Minibinder designs against a Celeribacter efflux adaptor

The starting design is a 73-residue minibinder with no reliably predicted position on its target, the periplasmic adaptor subunit of a Celeribacter efflux transporter. All structures and binding outcomes here come from computational prediction, not from measurement.

Target sequence: MMSLLQRAMLTTVLCLSVSAGIAEEATVPEAPRPVITEFLSADPAAERQFSGVIRGQDVTALAFQTSGRLATLDVDAGDRVTEGQVIATLDQITLAQDVAVAQAALSAAEAQAEFAQSQYERIEALLVRNVASTAQIEAARAARDAATAKADSARADLAQTEEAARYGHLSAPRDGIILSTEVEPGTLVSSGVSVVEMADPLGREAIIDVPESFAMVIPDHAGFIVRHRSAGVDPVAATLSVIEPVAETSLETRRLRLTLDNPPEDYRIGTLITATYDSNAAPVMTLPQTAIAGTDEAPGVWRVEEAGDDAGRTVHFVPVTVGRSIGTRVVIASGLTEGDEIVVRGVHALAEGQKVGERLQ

Starting design: MSPRLRRLLSRHFEVEETDDRRFRRPGYDHYRARPKRPGPRAFRRLIRALSAFADDDDAGFQRRGDDFIVAVR

Computed backbone of the complex, before any changes:
Amino acid sequence: MMSLLQRAMLTTVLCLSVSAGIAEEATVPEAPRPVITEFLSADPAAERQFSGVIRGQDVTALAFQTSGRLATLDVDAGDRVTEGQVIATLDQITLAQDVAVAQAALSAAEAQAEFAQSQYERIEALLVRNVASTAQIEAARAARDAATAKADSARADLAQTEEAARYGHLSAPRDGIILSTEVEPGTLVSSGVSVVEMADPLGREAIIDVPESFAMVIPDHAGFIVRHRSAGVDPVAATLSVIEPVAETSLETRRLRLTLDNPPEDYRIGTLITATYDSNAAPVMTLPQTAIAGTDEAPGVWRVEEAGDDAGRTVHFVPVTVGRSIGTRVVIASGLTEGDEIVVRGVHALAEGQKVGERLQ
Amino acid sequence: MSPRLRRLLSRHFEVEETDDRRFRRPGYDHYRARPKRPGPRAFRRLIRALSAFADDDDAGFQRRGDDFIVAVR
């Protein structure tokens, strides 16, 4: 009697539980939403890492010392050159014609000087024999002196045209790398007009843009490690050489020039690099500002925790002490442990103990 | 030009093929990238776009006035 009544009550309760379960299954919530999270790491490199590019240092403009039409340009940007290597030539036909004209003028003047000298020597011999007058020797001497002066003038003119012809070749004054070419073959170039720009083959520097707040506190000669994007290329030590002046329009960033210490050839001009600030400061833990939830008086973050049962992944509000901001990130002074998984987006829509799905990067 | 590279650059740059001899890498395709909004931020925007496109020395650039000469392969 009592067992049948207990079975009836237990059956009734079970049916009600099934009916409630059926209603709940008809309104079953969707699977827990995926979350965007970040694992907390004591890694200062991420906050002190800046993208940049390699550029040439100690740029020299190369120009002809004479004017003419550019006949050849034997280099392109990025080419390595050696001292004395011919980079460009002017139209040699015109320069060679000018030398030929001057040589012909000298030959003619020299022939006239030789003739006048021979005439002077003949009159001198006749004077010894009393067959020529003093007026004749003086006239012959004057003609010789005039012809000799004309030959000397023509010789100076030839030397000038030969010098101009030598300047029709533009050679590298030292080993270097061509940064740019400024003119095309067939163009008329004037003396002193830049034809190419060249840099020292070892004079490469890294250019990075950093937040203004970082630039204000960085020490003189700060150390950096510059990395090529390829995994097979060794990093390079670099030193801060210049903080460029603030541009009229940029209040957010400053440009730094970093001198590279003996860079491998892989760090070519125009190559993308990453520069990491090499500091003696202790590593800090940071999170994006978007990870901070709660109030200004009680800031915190949502830590993802594995449930010890079949509950899956849940989020829990953890109070934190927020330190200084570094760009879009903030320092976490206390409240978290390295390796904690922290929600970094959608933090205002979360509740304590809420189930969450897979991590999204 | 790669469709992926075009998408990465077109948000902030007008891009055209160039015969400009002022920056060349042999075996690379060259483009002129003109910033839609000239200024100091164009440098960072270009680095970000090229870094998203290429993981190694497959992309580089040199500044020429307000424009950039980009080399990719």

Each design is made from, and compared with, the parent sequence, meaning the best design so far.

Design 1. The binder changes are F to W at position 23 and R to N at position 24, both in a loop, and R to E at position 44 in helix 2. The old residues have no dependable contacts. The design ranks worse and is dropped. It too lacks a settled position, so contacts cannot explain the decline.

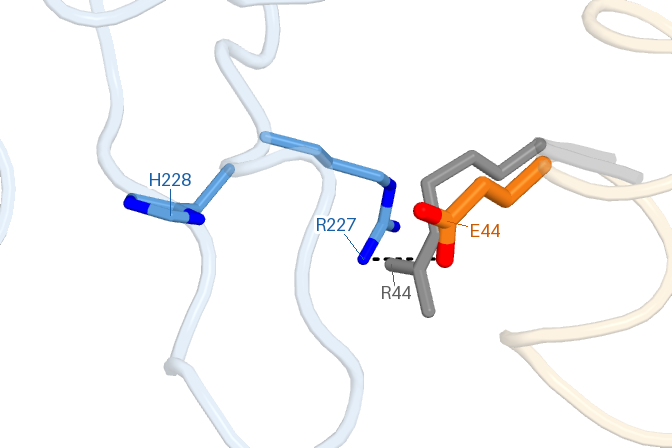
R to E at position 44 near target R227 and H228, with the old binder laid onto the new pose (old side chain gray, new orange, target residues blue). The close-ups each come from a single predicted structure, whose polar contacts are dashed; some don't hold up in repeat predictions, and the text doesn't count them.

Design 2. Strand 3 of the binder, still without assignable contacts, takes A to M at position 59 and Q to R at position 62. The pair is predicted to be damaging, and the parent sequence stays. Placement remains uncertain, and neither change can be blamed separately.

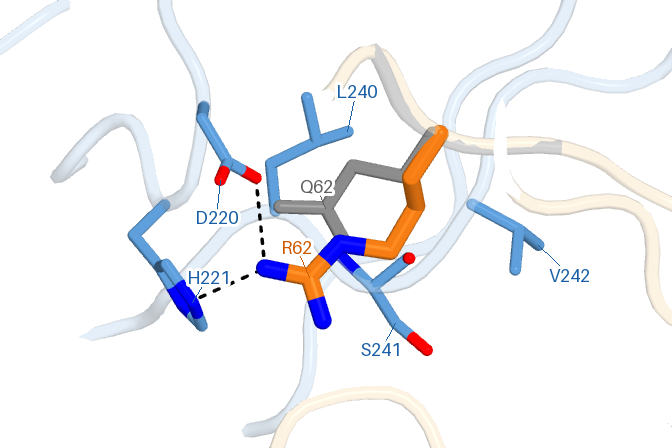
Q to R at position 62 near target D220, H221 and S241, with the old binder laid onto the new pose.

Design 3. The change is I to Y at position 47 in helix 2, where the isoleucine has no defined partner. This design ranks far better and becomes the parent sequence. Y47 rests against target S51, G52 and L272 and hydrogen bonds to the backbone of target I273. The ring probably suits the flat surface a glycine leaves exposed, while the hydroxyl offers a bond that an isoleucine side chain cannot make.

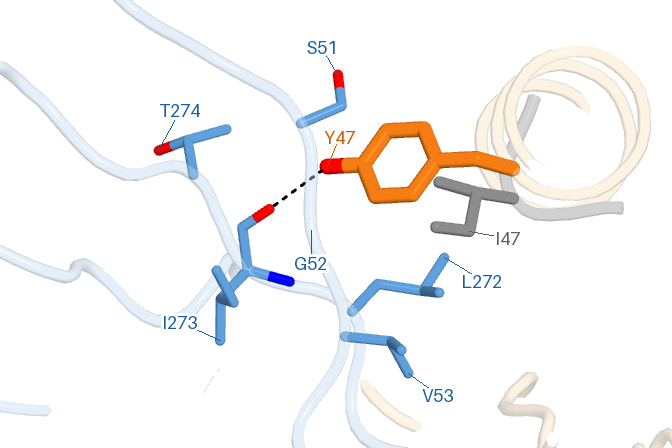
I to Y at position 47, with target S51, G52, L272 and I273.

Design 4. The changes are R to Y at loop position 21 and Q to I at position 62. R21 forms a salt bridge with target E184, while Q62 bonds to the backbone of target I54 and lies against target I269 and G270. The ranking is about level, and neither change is kept. The binder sits differently, with Y21 against target H221 and bonded to the backbone of target S241, and I62 against target D220. With the pose altered, this says little about either position at the earlier site.

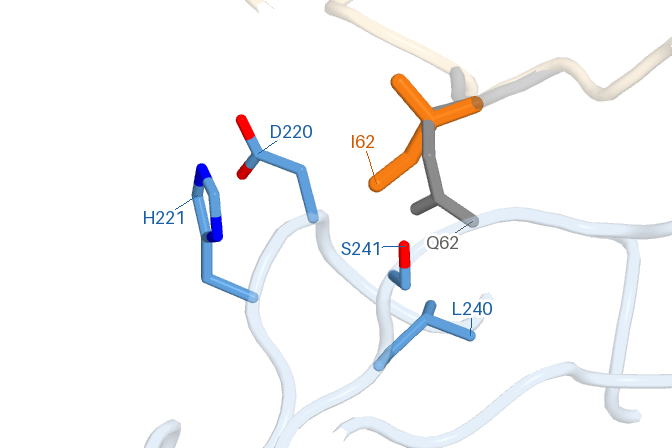
Q to I at position 62 near target D220 and H221, with the old binder laid onto the new pose.

Design 5. This design combines R to L at position 24, A to V at position 59 and G to A at position 60. R24 has no persistent contact, while A59 and G60 only graze target L272 and G270, respectively. The set is predicted to be advantageous and is carried forward. A60 now packs against target G270, L24 brushes target I269, and V59 brushes target R229 and L272. Binder D57 leaves target T271 to hydrogen bond with target H228, and binder R21 loses its salt bridge. A snugger strand 3 may help, but the changes are not tested separately.

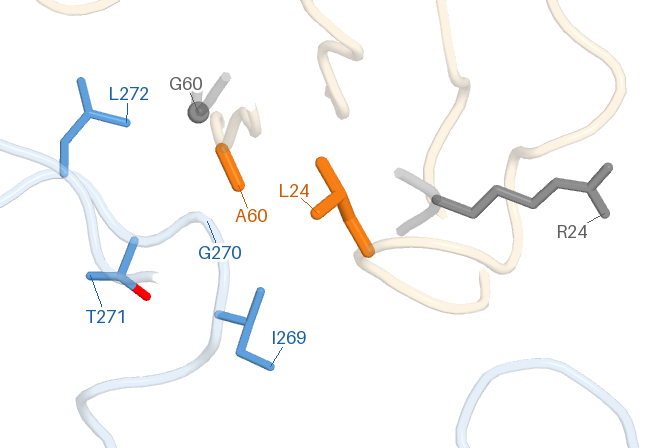
G to A at position 60 and R to L at position 24, with target I269 through L272.

Design 6. The change is L to E at position 24, where leucine lightly touches target I269. The design ranks worse, so L24 stays. E24 makes only glancing contact with target L179 and R268 and forms no salt bridge. An unpaired carboxylate beside a partly nonpolar surface may be costly, though such faint contacts explain little.

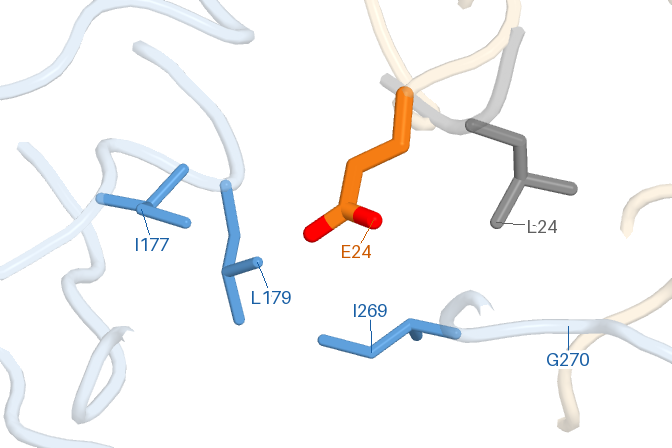
L to E at position 24, with target I177, L179 and I269.

Design 7. The change is D to G at position 56, a loop residue with a backbone hydrogen bond to target R229. It is predicted to be tolerated, with about the same rank, and the parent sequence stays. G56 skims target H228, R229 and S230. Target R229 gains a backbone hydrogen bond with binder S51 and a salt bridge with binder D55, which may offset the lost bond.

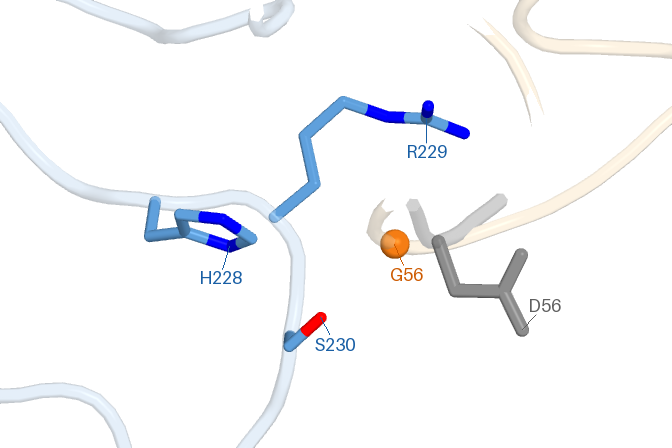
D to G at position 56, with target H228, R229 and S230.

Design 8. The change is R to K at position 25. This loop arginine hydrogen bonds to target T271 and lies against target R268 despite their like charges. The design ranks far worse and is set aside. The binder can no longer be placed reliably. Since lysine keeps the charge, the likely loss is arginine's flat guanidinium group, which can stack on another arginine while donating hydrogen bonds.

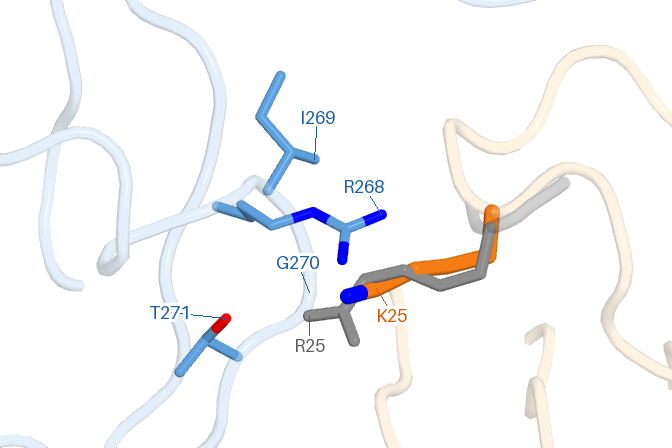
R to K at position 25 near target R268 and T271, with the variant laid onto the earlier pose.

Design 9. The same arginine, beside target R268 and T271, undergoes a charge reversal, R to E at position 25. This is predicted to be severely damaging, and R25 is retained. No dependable pose emerges. Glutamate could in principle attract target R268, so the result suggests that shape and hydrogen bonding matter more here than opposite charges.

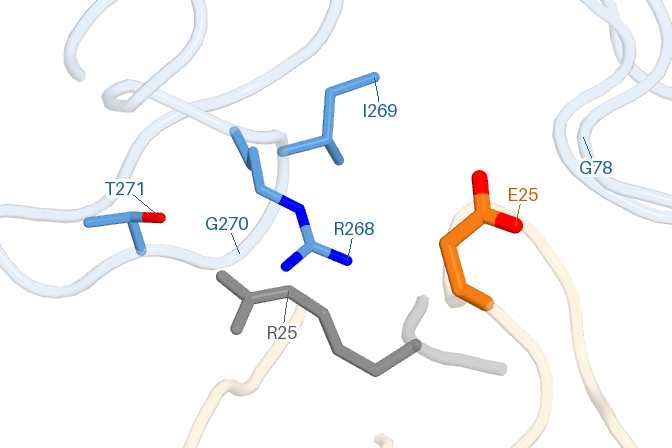
R to E at position 25 near target G78, R268 and T271, with the variant laid onto the earlier pose.

Design 10. Helix 2 takes R to N at position 41 and F to L at position 43. R41 forms a salt bridge with target E252, and F43 covers target G52, V53 and D209. The pair ranks far worse and is discarded. The binder loses its defined position. Asparagine cannot form the salt bridge and leucine lacks the broad ring, so either loss, or both, could be responsible.

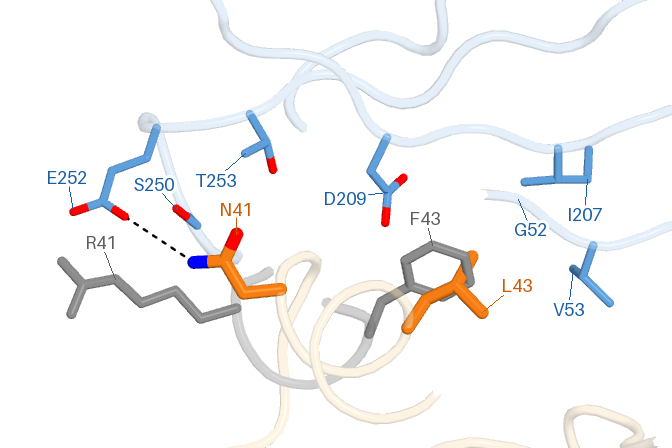
F to L at position 43 and R to N at position 41, with target G52, V53, D209 and E252.

Design 11. The change is Y to I at position 47, where tyrosine contacts target S51, G52 and L272 and the backbone of target I273. The reversal ranks far worse, and Y47 stays. Placement is uncertain again, which suggests that the changes from design 5 cannot stand in for the tyrosine anchor.

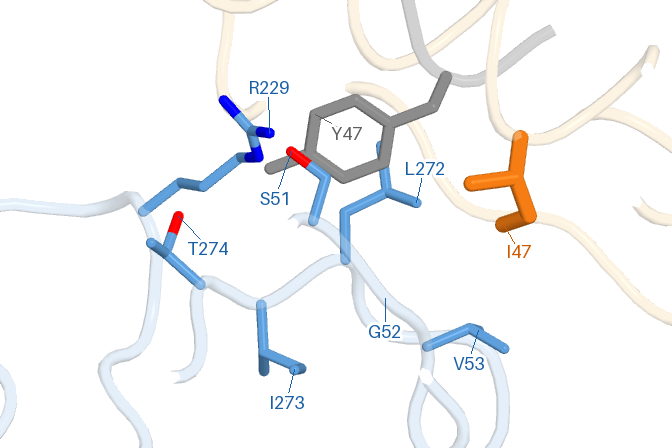
Y to I at position 47, with target S51, G52, L272 and I273.

Design 12. Here D to G at position 56 accompanies R to Q at position 63 in strand 3. D56 has its backbone bond to target R229, and R63 presses against the like-charged target R255. The design ranks better and becomes the parent sequence. Q63 hydrogen bonds to target R255, G56 skims target H228 through S230, and binder D55 gains a salt bridge with target R229. Because G56 alone is neutral in design 7, the gain probably depends on Q63 replacing repulsion with a hydrogen bond, although the changes may cooperate.

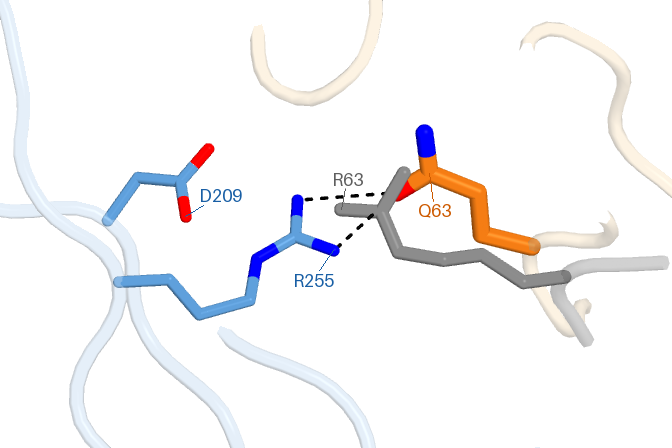
R to Q at position 63, with target D209 and R255.

Design 13. The changes are R to E at position 21 and L to R at position 24. In this parent sequence, R21 grazes target D76 and A77, and L24 grazes target A77 and G78. The pair is predicted to be tolerated, ranking about level, and is not adopted. E21 makes a backbone hydrogen bond with target S180 but approaches the like-charged target E182. R24 brushes target L179, and binder Q62 gains packing against target G270. Small gains and costs at this edge of the interface may cancel.

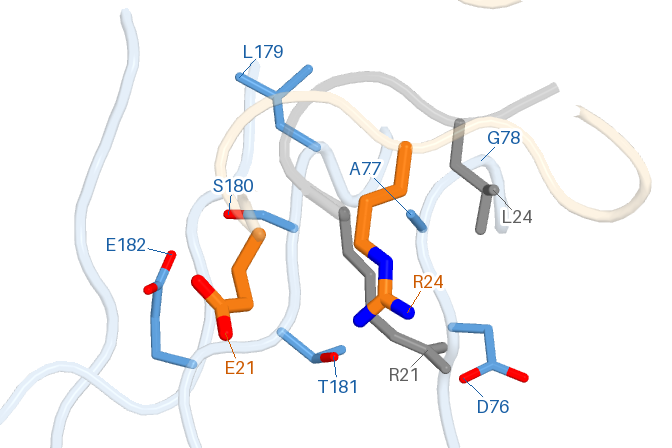
R to E at position 21 and L to R at position 24, with target D76 through G78 and L179 through E182.

Design 14. The change is F to R at position 61 in strand 3. F61 sits against target V53 and L272, and its backbone hydrogen bonds to that of target G270. The change is predicted to be highly damaging and is rejected. No trustworthy pose remains, plausibly because a charged side chain suits this hydrophobic patch poorly and unsettles the backbone pairing.

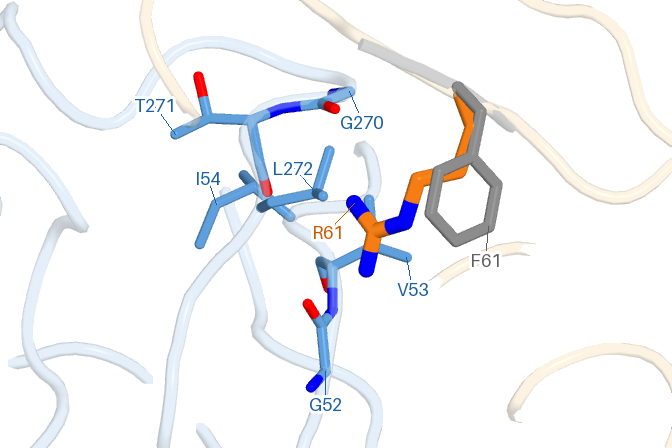
F to R at position 61 near target V53, G270 and L272, with the variant laid onto the earlier pose.

The best sequence overall is design 12, which ranks far better than the start and has a confidently predicted interface. It carries the new residues L24, Y47, G56, V59, A60 and Q63.

Final design: MSPRLRRLLSRHFEVEETDDRRFLRPGYDHYRARPKRPGPRAFRRLYRALSAFADGDDVAFQQRGDDFIVAVR

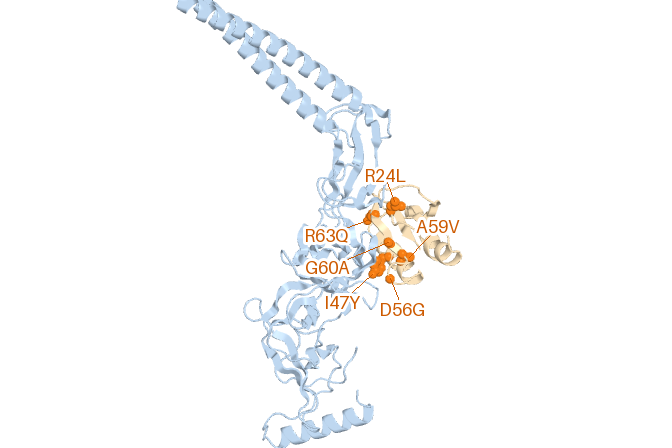
The whole final complex, with the target pale blue, the binder pale orange and side chains that differ from the start as orange spheres.

The predictions favor a binder that covers target G52, V53 and L272 with aromatic rings: tyrosine at position 47, which also bonds to the target backbone, and phenylalanine at position 61. They also favor arginine specifically at position 25, against target R268 and T271. Binder F43 and R41, the latter paired with target E252, are best kept together, since their roles are not separated.

Around this core, the favored designs have small nonpolar residues at positions 59 and 60, beside target L272 and G270, and a neutral hydrogen bonding residue at position 63, facing target R255, though these preferences rest on combined changes. Binder positions 21 and 56 appear more permissive. The predictions argue against isoleucine at 47, arginine at 61, lysine or glutamate at 25, glutamate at 24 and probably a positive charge at 63.